# Designing a minibinder for a response regulator

The target is a response regulator from the Terrabacteria group, possibly a single domain of it.

Target sequence: MPVEVLICDDQEAFRSAAREVVAAVKGFEVVGLVETGEESVVAAGRLRPDLVLMDVNLPDIDGLEASRRITGADPKVVVLLLSTYDLEEFSSRIAGSGAIGFISKATFGPEVLCEVWARAAATD

Starting minibinder: MSREEFDKKFRAFLKALREGDHEEVFSIFLKAYEEARKEGDHRQFKEFFNYFLIVFEAKLRKKQ

The two are predicted to dock like this:
């Protein structure tokens, strides 16, 4: 069964790039694309994805808050936070978000996605 | 450049890459660089370049 991925980012260019990353990894598929934090919470409840790729900077609620709501409603959903900034800037805020981890958009790609998911699966 | 212009350029890049039009791929990249240099828009060029690399890495992995 493929890992079902929901992508949340308000930039079309990044949503397209992230879709390419997911398509490049065997056993992953995109089941939804949303543009706002509130849309991601609704979509996660409806679609029940295995993984959410969540941009921190969203136009309504931020990705940390969206992650907290998603994982609070369904702890089985894994959220990976994405940002244009480095992990050090957000490290203390990530702990309260329910997210499994954080990747800089500058380093995001198929290999990093695989590594993060493997870590998430290992800690189950 | 505006977010709309950014998105338009990126769509053109993806189309050129999909079609194997490598000259157009590099043309779009070079135009983005020249615009950033002239306007001093370093953050937006870095963003375009990062997304460009994400797509290239994904395409290379599928070939392996």
């Amino acid at each position: 069964m493929p890992v079902e991925v929901l992508i949340c980012d308000d930039q079309e260019a990044f949503r397209s790039a992230a879709r390419e990353v997911v398509a490049a990894v065997k056993g992953f598929e995109v089941v939804g694309l949303v543009e706002t934090g509130e849309e991601s919470v609704v979509a996660a409840g409806r679609l029940r994805p295995d993984l959410v790729l969540m941009d921190v900077n969203l136009p309504d609620i931020d990705g940390l808050e969206a992650s907290r709501r998603i994982t609070g409603a369904d702890p089985k959903v894994v959220v990976l936070l994405l940002s244009t900034y480095d992990l050090e800037e957000f490290s203390s805020r990530i702990a309260g978000s329910g997210a499994i981890g954080f990747i800089s958009k500058a380093t995001f790609g198929p290999e990093v996605l695989c590594e993060v998911w493997a870590r998430a699966a290992a800690t189950d | 450049m505006s977010r709309e212009e950014f998105d338009k350029k990126f769509r053109a890049f993806l189309k050129a890459l999909r079609e194997g039009d490598h000259e157009e791929v590099f043309s779009i990249f070079l135009k983005a660089y020249e615009e950033a240099r002239k306007e001093g828009d370093h953050r937006q060029f870095k963003e375009f370049f990062n997304y460009f690399l994400i797509v290239f890495e994904a395409k290379l992995r599928k070939k392996q």

All structures and binding outcomes here are a model's in silico predictions, not measurements.

## 1. Candidate I54V

What is your verdict on I54V, in the binder's third helix: a help, a hindrance, or neither?

Prediction: A hindrance to binding.

In the starting design, Ile54 rests against the target's Ala17. With valine, the model finds no reliable placement for the binder. Valine is one carbon shorter, which may leave a gap against so small a partner. The starting design remains the running best.

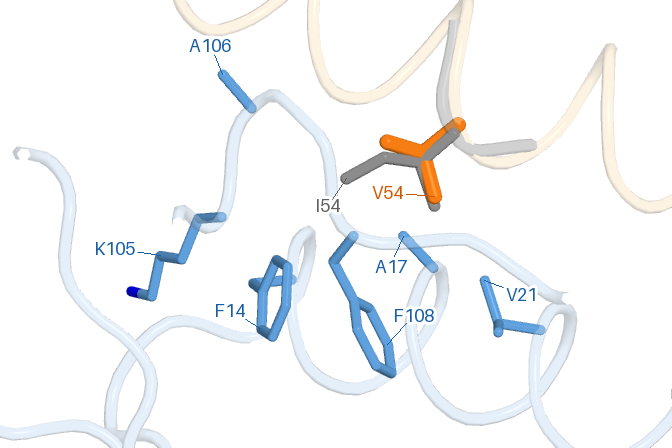
I54V near target Phe14, Ala17 and Phe108, with the old side chain gray, the new one orange and target residues blue. Only one of the repeated predictions is pictured each time, with dashes for its possible hydrogen bonds; the text follows the consensus of the predictions, so the two can differ.

## 2. Candidate E47D

Does E47D, also in helix 3, make the binder stickier in the model?

Prediction: Yes, stickier.

Glu47 hydrogen-bonds to the target's Gln11, whereas the shorter Asp47 only grazes target Thr84. Meanwhile, binder Asp7 gains a hydrogen bond to the backbone of target Ala13. Shortening the side chain may let helix 1 settle more favorably. E47D joins the running best.

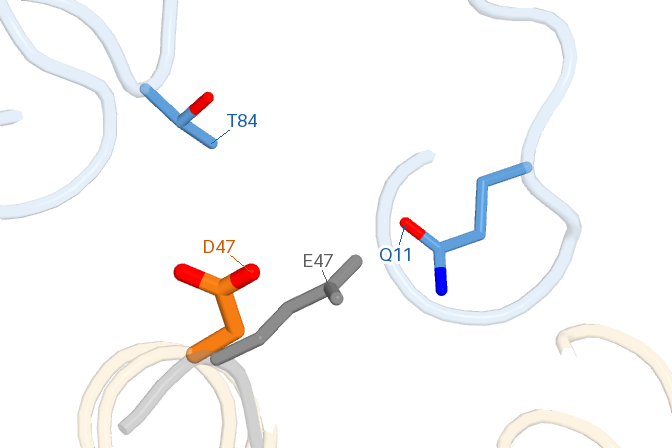
E47D with target Gln11 and Thr84.

## 3. Candidate F6S

Is F6S, in helix 1, predicted to strengthen or weaken binding?

Prediction: It should weaken it greatly.

The ring of binder Phe6 lies against the target's Gln11 and Ala13, and the serine variant has no dependable docking position. A small polar side chain probably cannot replace that broad, water-excluding surface. Phe6 stays.

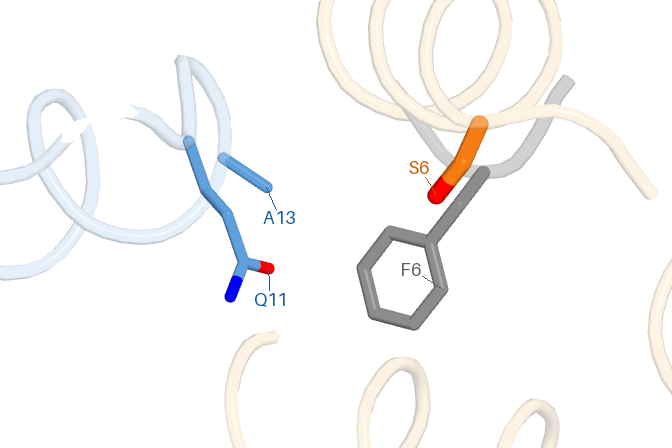
F6S with target Gln11 and Ala13.

## 4. Candidate N50D

Can you order N50D, a helix 3 mutation, without expecting to lose binding?

Prediction: Yes, binding should improve.

Asparagine and aspartate are similar in size, and both sit against the target's Ala106, so the contacts do not explain the gain. The new negative charge might suit the neighborhood of target Lys105, though no salt bridge appears. N50D is carried forward.

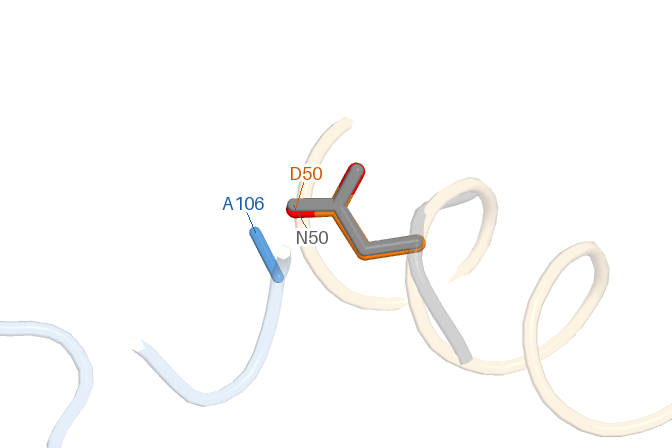
N50D beside target Ala106.

## 5. Candidate K59R

Would you call K59R, in helix 3, a help, a hindrance, or neither?

Prediction: Neither, really.

Binder Lys59 forms a salt bridge with the target's Glu20, and arginine does the same. Either long, positive side chain seems able to serve this acidic partner. The running best keeps lysine.

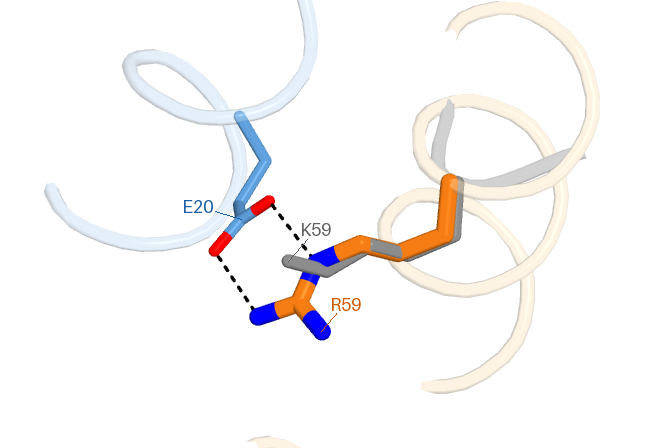
K59R with target Glu20.

## 6. Candidate K46E

Does K46E, earlier in helix 3, make the modelled binder stickier?

Prediction: No, less sticky.

Neither residue makes lasting contact with the target, so there is no lost interaction to blame. Reversing the charge could act at a distance on an acidic target, or disturb the binder's own helix. Lys46 is retained.

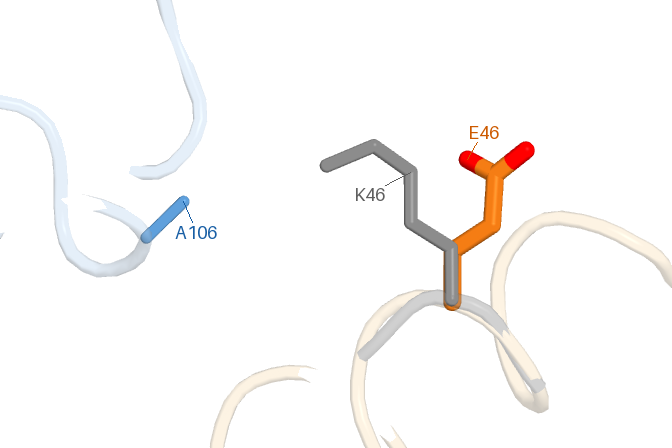
K46E with nearby target Ala106.

## 7. Candidate F6V, F10G, Y51F, I54W

Are F6V and F10G in helix 1, with Y51F and I54W in helix 3, predicted to strengthen or weaken binding?

Prediction: They should weaken it sharply.

In the running best, binder Phe6, Phe10 and Tyr51 all meet the target's Ala13, while Ile54 lies on target Phe14 and Ala17. The variant cannot be placed with confidence. Removing two rings may hollow out this patch, and tryptophan may crowd it, but no single mutation can be blamed. All four are dropped.

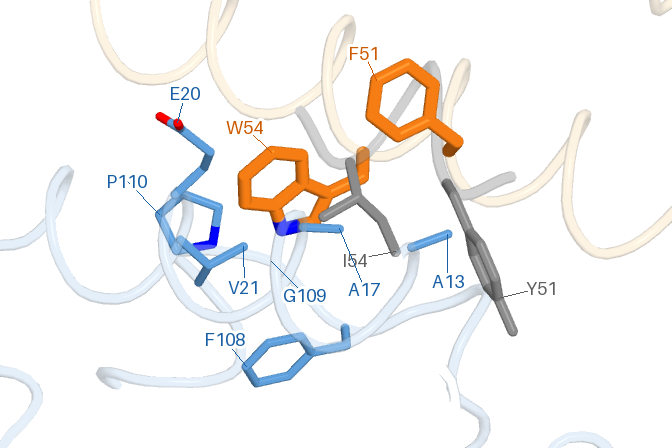
I54W and Y51F laid onto the earlier design's pose, near target Ala13, Ala17 and Phe108.

## 8. Candidate R3N, F10W, I54S, V55I

Can you order R3N and F10W in helix 1, plus I54S and V55I in helix 3, and expect to keep binding?

Prediction: No, binding likely drops steeply.

Binder Arg3 forms a salt bridge and a backbone hydrogen bond with the target's Asp10. Phe10, Ile54 and Val55 cover the target helix from Ala13 to Glu20. No convincing complex emerges for the variant. Lost charge, a polar serine in a greasy patch and two bulkier side chains could each contribute. None is kept.

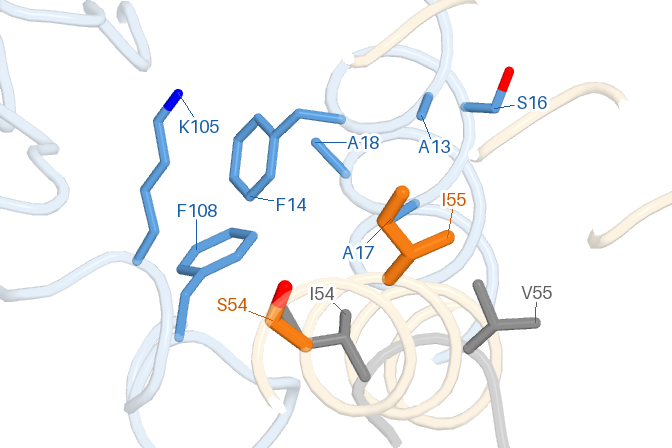
I54S and V55I laid onto the earlier design's pose, near target Phe14, Ser16 and Ala17.

## 9. Candidate R11I

How would you judge R11I, in helix 1: help, hindrance, or neither?

Prediction: A major hindrance.

Binder Arg11 leans on the target's Glu12 and forms a salt bridge with it. With isoleucine, the binding position becomes uncertain. A short hydrocarbon offers nothing to a carboxylate, so this charge pair probably helps anchor helix 1. Arg11 stays.

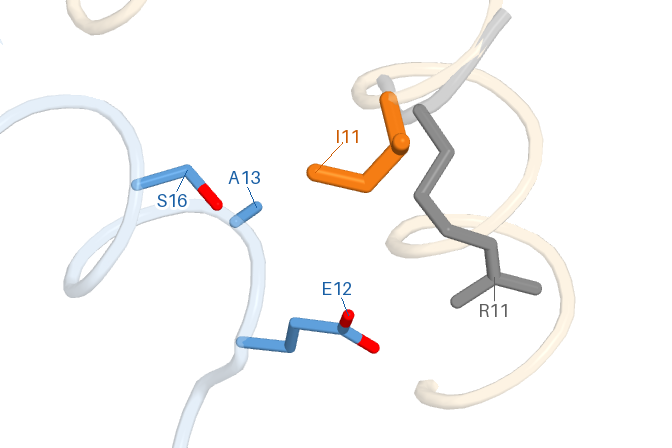
R11I with target Glu12, Ala13 and Ser16.

## 10. Candidate F6E, D50N, Y51M, A58V

Do F6E in helix 1 and D50N, Y51M and A58V in helix 3 make the binder stickier in the model?

Prediction: No, far less sticky.

The rings of binder Phe6 and Tyr51 flank the target's Ala13, Asp50 touches target Ala106, and Ala58 fits against target Glu20 and Val21. The variant yields no trustworthy arrangement. It removes both rings, undoes the favorable N50D and adds bulk at position 58, and these effects cannot be separated. The running best is unchanged.

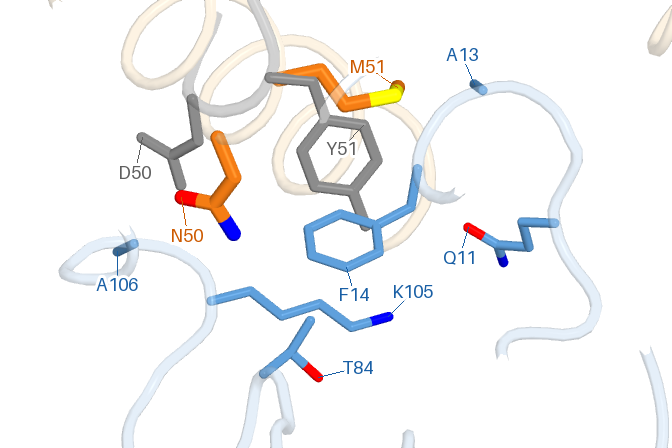
Y51M and D50N near target Ala13, Phe14, Lys105 and Ala106.

## 11. Candidate R3Q, Y51A, I54V, A58K

Should R3Q in helix 1, with Y51A, I54V and A58K in helix 3, strengthen or weaken predicted binding?

Prediction: They should weaken it considerably.

Again the model cannot seat the binder reliably. Glutamine cannot reproduce Arg3's salt bridge to target Asp10, two side chains over target Phe14 shrink, and a long lysine replaces the compact Ala58. I54V is unfavorable alone, but the share of the others is unknown. The set is discarded.

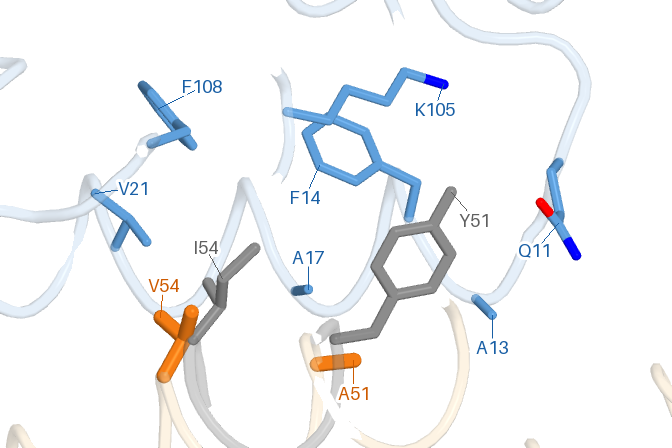
Y51A and I54V laid onto the earlier design's pose, near target Ala13, Phe14 and Ala17.

## 12. Candidate R61Y

Can you order R61Y, near the end of helix 3, without expecting weaker binding?

Prediction: Yes, binding should get stronger.

Binder Arg61 hydrogen-bonds to the backbone of the target's Ala24 and lies against Ala24 and Pro110. Tyrosine gives up that bond but spreads across target Ala24, Val25, Pro110 and Glu111. A flat ring plausibly suits this largely nonpolar surface better than a flexible, charged chain. R61Y enters the running best.

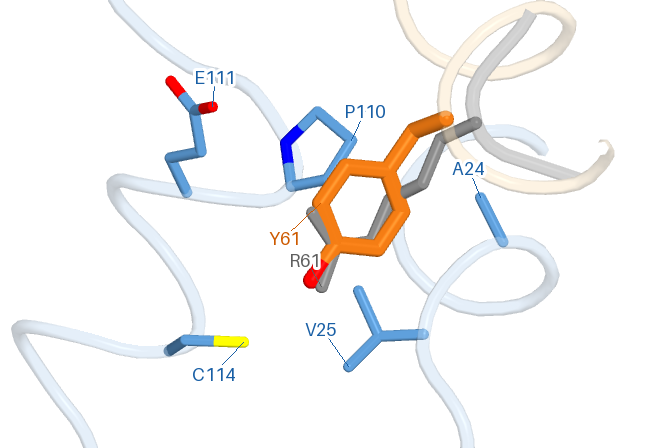
R61Y with target Ala24, Val25, Pro110 and Glu111.

## 13. Candidate F26A

Is F26A, in helix 2, a help, a hindrance, or neither?

Prediction: Neither, as binding changes little.

Binder position 26 has no persistent target contact with either residue, which probably explains why this ring is dispensable. That says little about the stability of the binder's own fold. Phe26 remains.

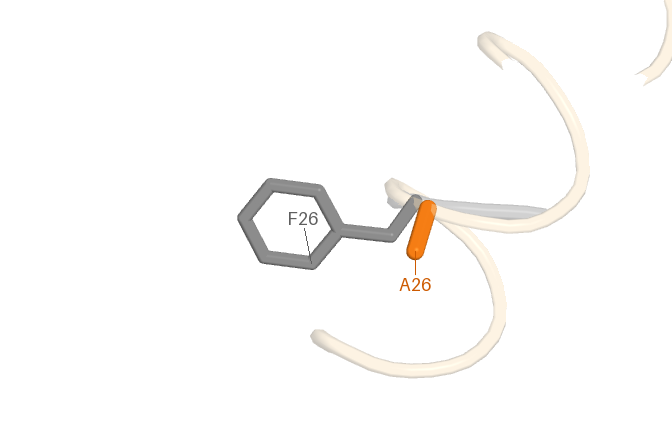
F26A, with no target residue close enough to draw.

## 14. Candidate K62E

Does K62E, at the end of helix 3, make the modelled binder stickier?

Prediction: No, about equally sticky.

Lysine and glutamate both rest against the target's Ala24. The contact probably uses the carbon stem they share, leaving the charged tip unimportant. The running best keeps Lys62.

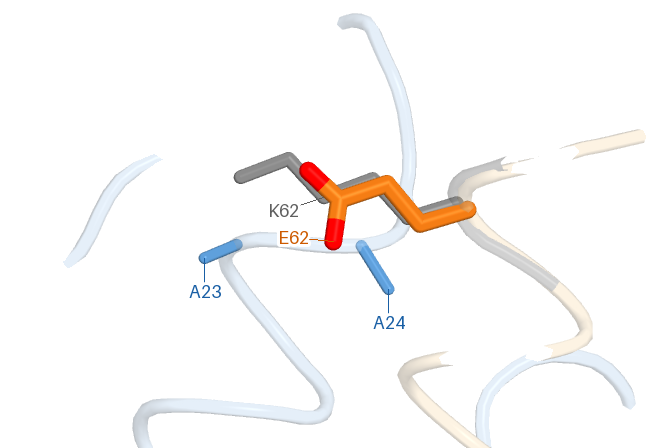
K62E beside target Ala23 and Ala24.

## 15. Candidate D7R

Is D7R, in helix 1, predicted to strengthen or weaken binding?

Prediction: It is expected to weaken it.

Binder Asp7 sits close to the like-charged target Glu12, and arginine turns that repulsion into a salt bridge. However, the hydrogen bond to the target's Ala13 backbone disappears. Binder Arg3 also loses its backbone bond to target Asp10 and its packing on Gln11, although binder Tyr51 now reaches Gln11. The lost contacts appear to outweigh the new charge pair, and Asp7 stays.

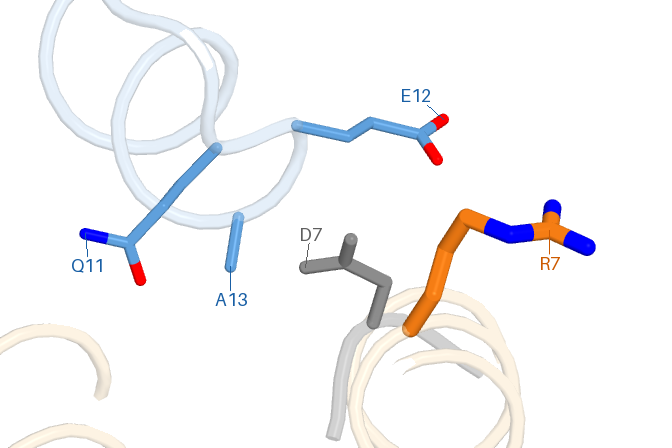
D7R with target Gln11, Glu12 and Ala13.

## 16. Candidate D50E

Can you order D50E, in helix 3, and expect binding to hold?

Prediction: No, binding likely drops.

Glutamate still touches the target's Ala106, and binder Tyr51 gains contact with target Gln11, so the contacts show no clear cause. Since aspartate outperforms both asparagine and glutamate, this position may favor negative charge on a short side chain. Asp50 is retained.

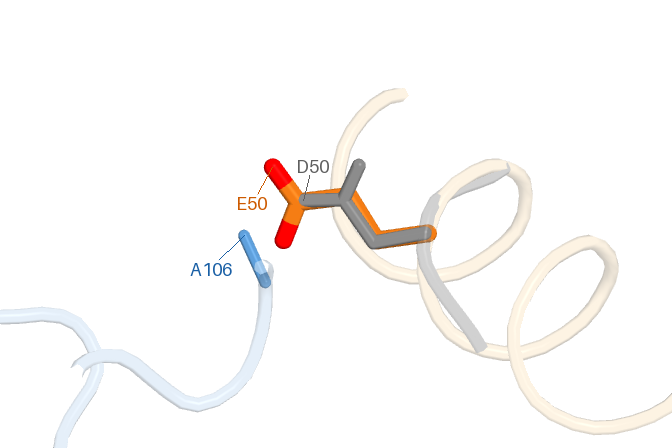
D50E beside target Ala106.

## 17. Candidate D7N, H42L, F49S, E57R

What do you make of D7N in helix 1 with H42L, F49S and E57R in helix 3: help, hindrance, or neither?

Prediction: A help.

Binder Asn7 keeps the bond to the target's Ala13 backbone, removes the like charge beside Glu12 and adds a hydrogen bond to Gln11. Binder Glu57 only brushes target Pro110, whereas Arg57 hydrogen-bonds to the backbones of target Ala106 and Phe108 and lies along Thr107. Positions 42 and 49 make no steady target contact before or after.

Elsewhere, binder Tyr51 picks up target Gln11 and Ile54 picks up Phe108, while Arg3 and Val55 lose packing on target Gln11 and Glu20, respectively. The new hydrogen bonds are a plausible source of the gain, but no mutation is tested alone. All four are carried forward.

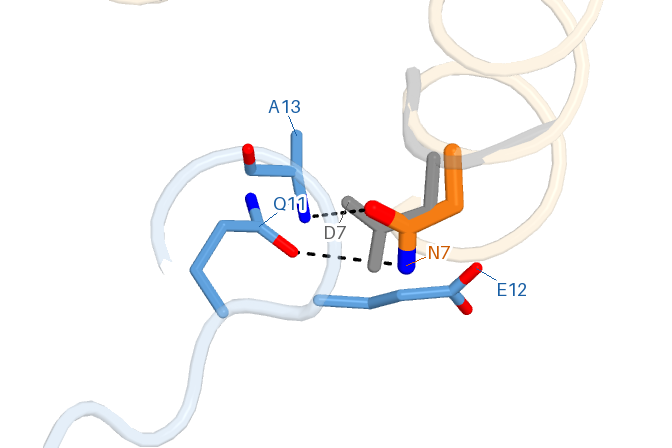
D7N with target Gln11, Glu12 and Ala13.

## 18. Candidate Y51D

Does Y51D, in helix 3, make the binder stickier in the model?

Prediction: No, much less sticky.

Binder Tyr51 covers the target's Gln11, Ala13 and Phe14. Aspartate still touches the last two and hydrogen-bonds to the Phe14 backbone, but loses Gln11. Binder Asn7 trades its bonds to target Gln11 and Ala13 for one to Glu12, and Val55 regains target Glu20. Replacing a ring with a charge in this nonpolar patch probably costs more than the new contacts return. Tyr51 stays.

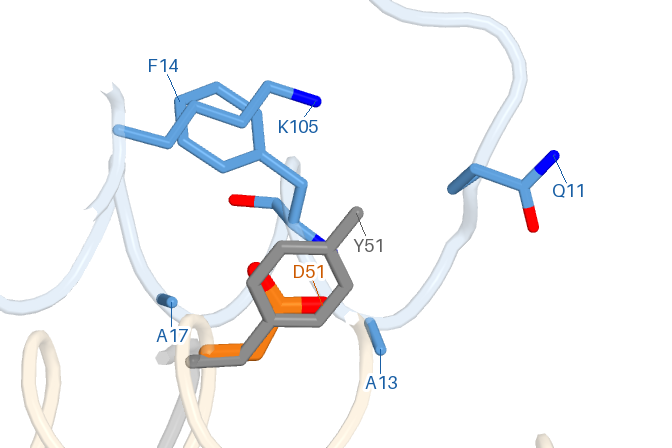
Y51D with target Gln11, Ala13 and Phe14.

## What this target wants from a binder

The overall best is candidate 17, carrying D7N, H42L, E47D, F49S, N50D, E57R and R61Y. Its modelled interface is confident, and its predicted binding is far better than the starting design's.

Final minibinder: MSREEFNKKFRAFLKALREGDHEEVFSIFLKAYEEARKEGDLRQFKDFSDYFLIVFRAKLYKKQ

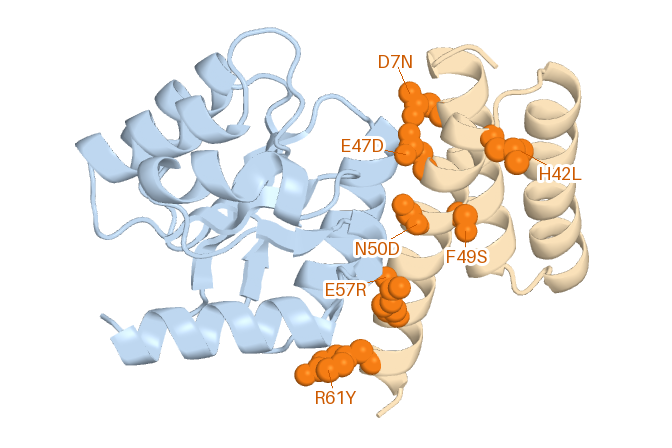
The final complex, with the target pale blue, the binder pale orange and side chains that differ from the start as orange spheres.

The predictions favor a nonpolar center over the target's Ala13, Phe14 and Ala17, with rings at binder positions 6 and 51 and isoleucine at 54. Binder Phe10, Val55 and Ala58 extend this surface, though they are never varied alone. A tyrosine at 61 suits the target patch around Val25 and Pro110.

Around that center, the favored design pairs positive side chains with target acids: Arg11 with Glu12, Arg3 with Asp10, and lysine or arginine at 59 with Glu20. Short aspartates are preferred at binder positions 47 and 50. Asn7 and Arg57 hydrogen-bond to the target's backbone, with support only as part of a group of mutations.

The predictions argue against shrinking the central side chains, placing an acid at 46 or 51, removing Arg11's charge, or gaining a salt bridge at 7 at the expense of backbone hydrogen bonds.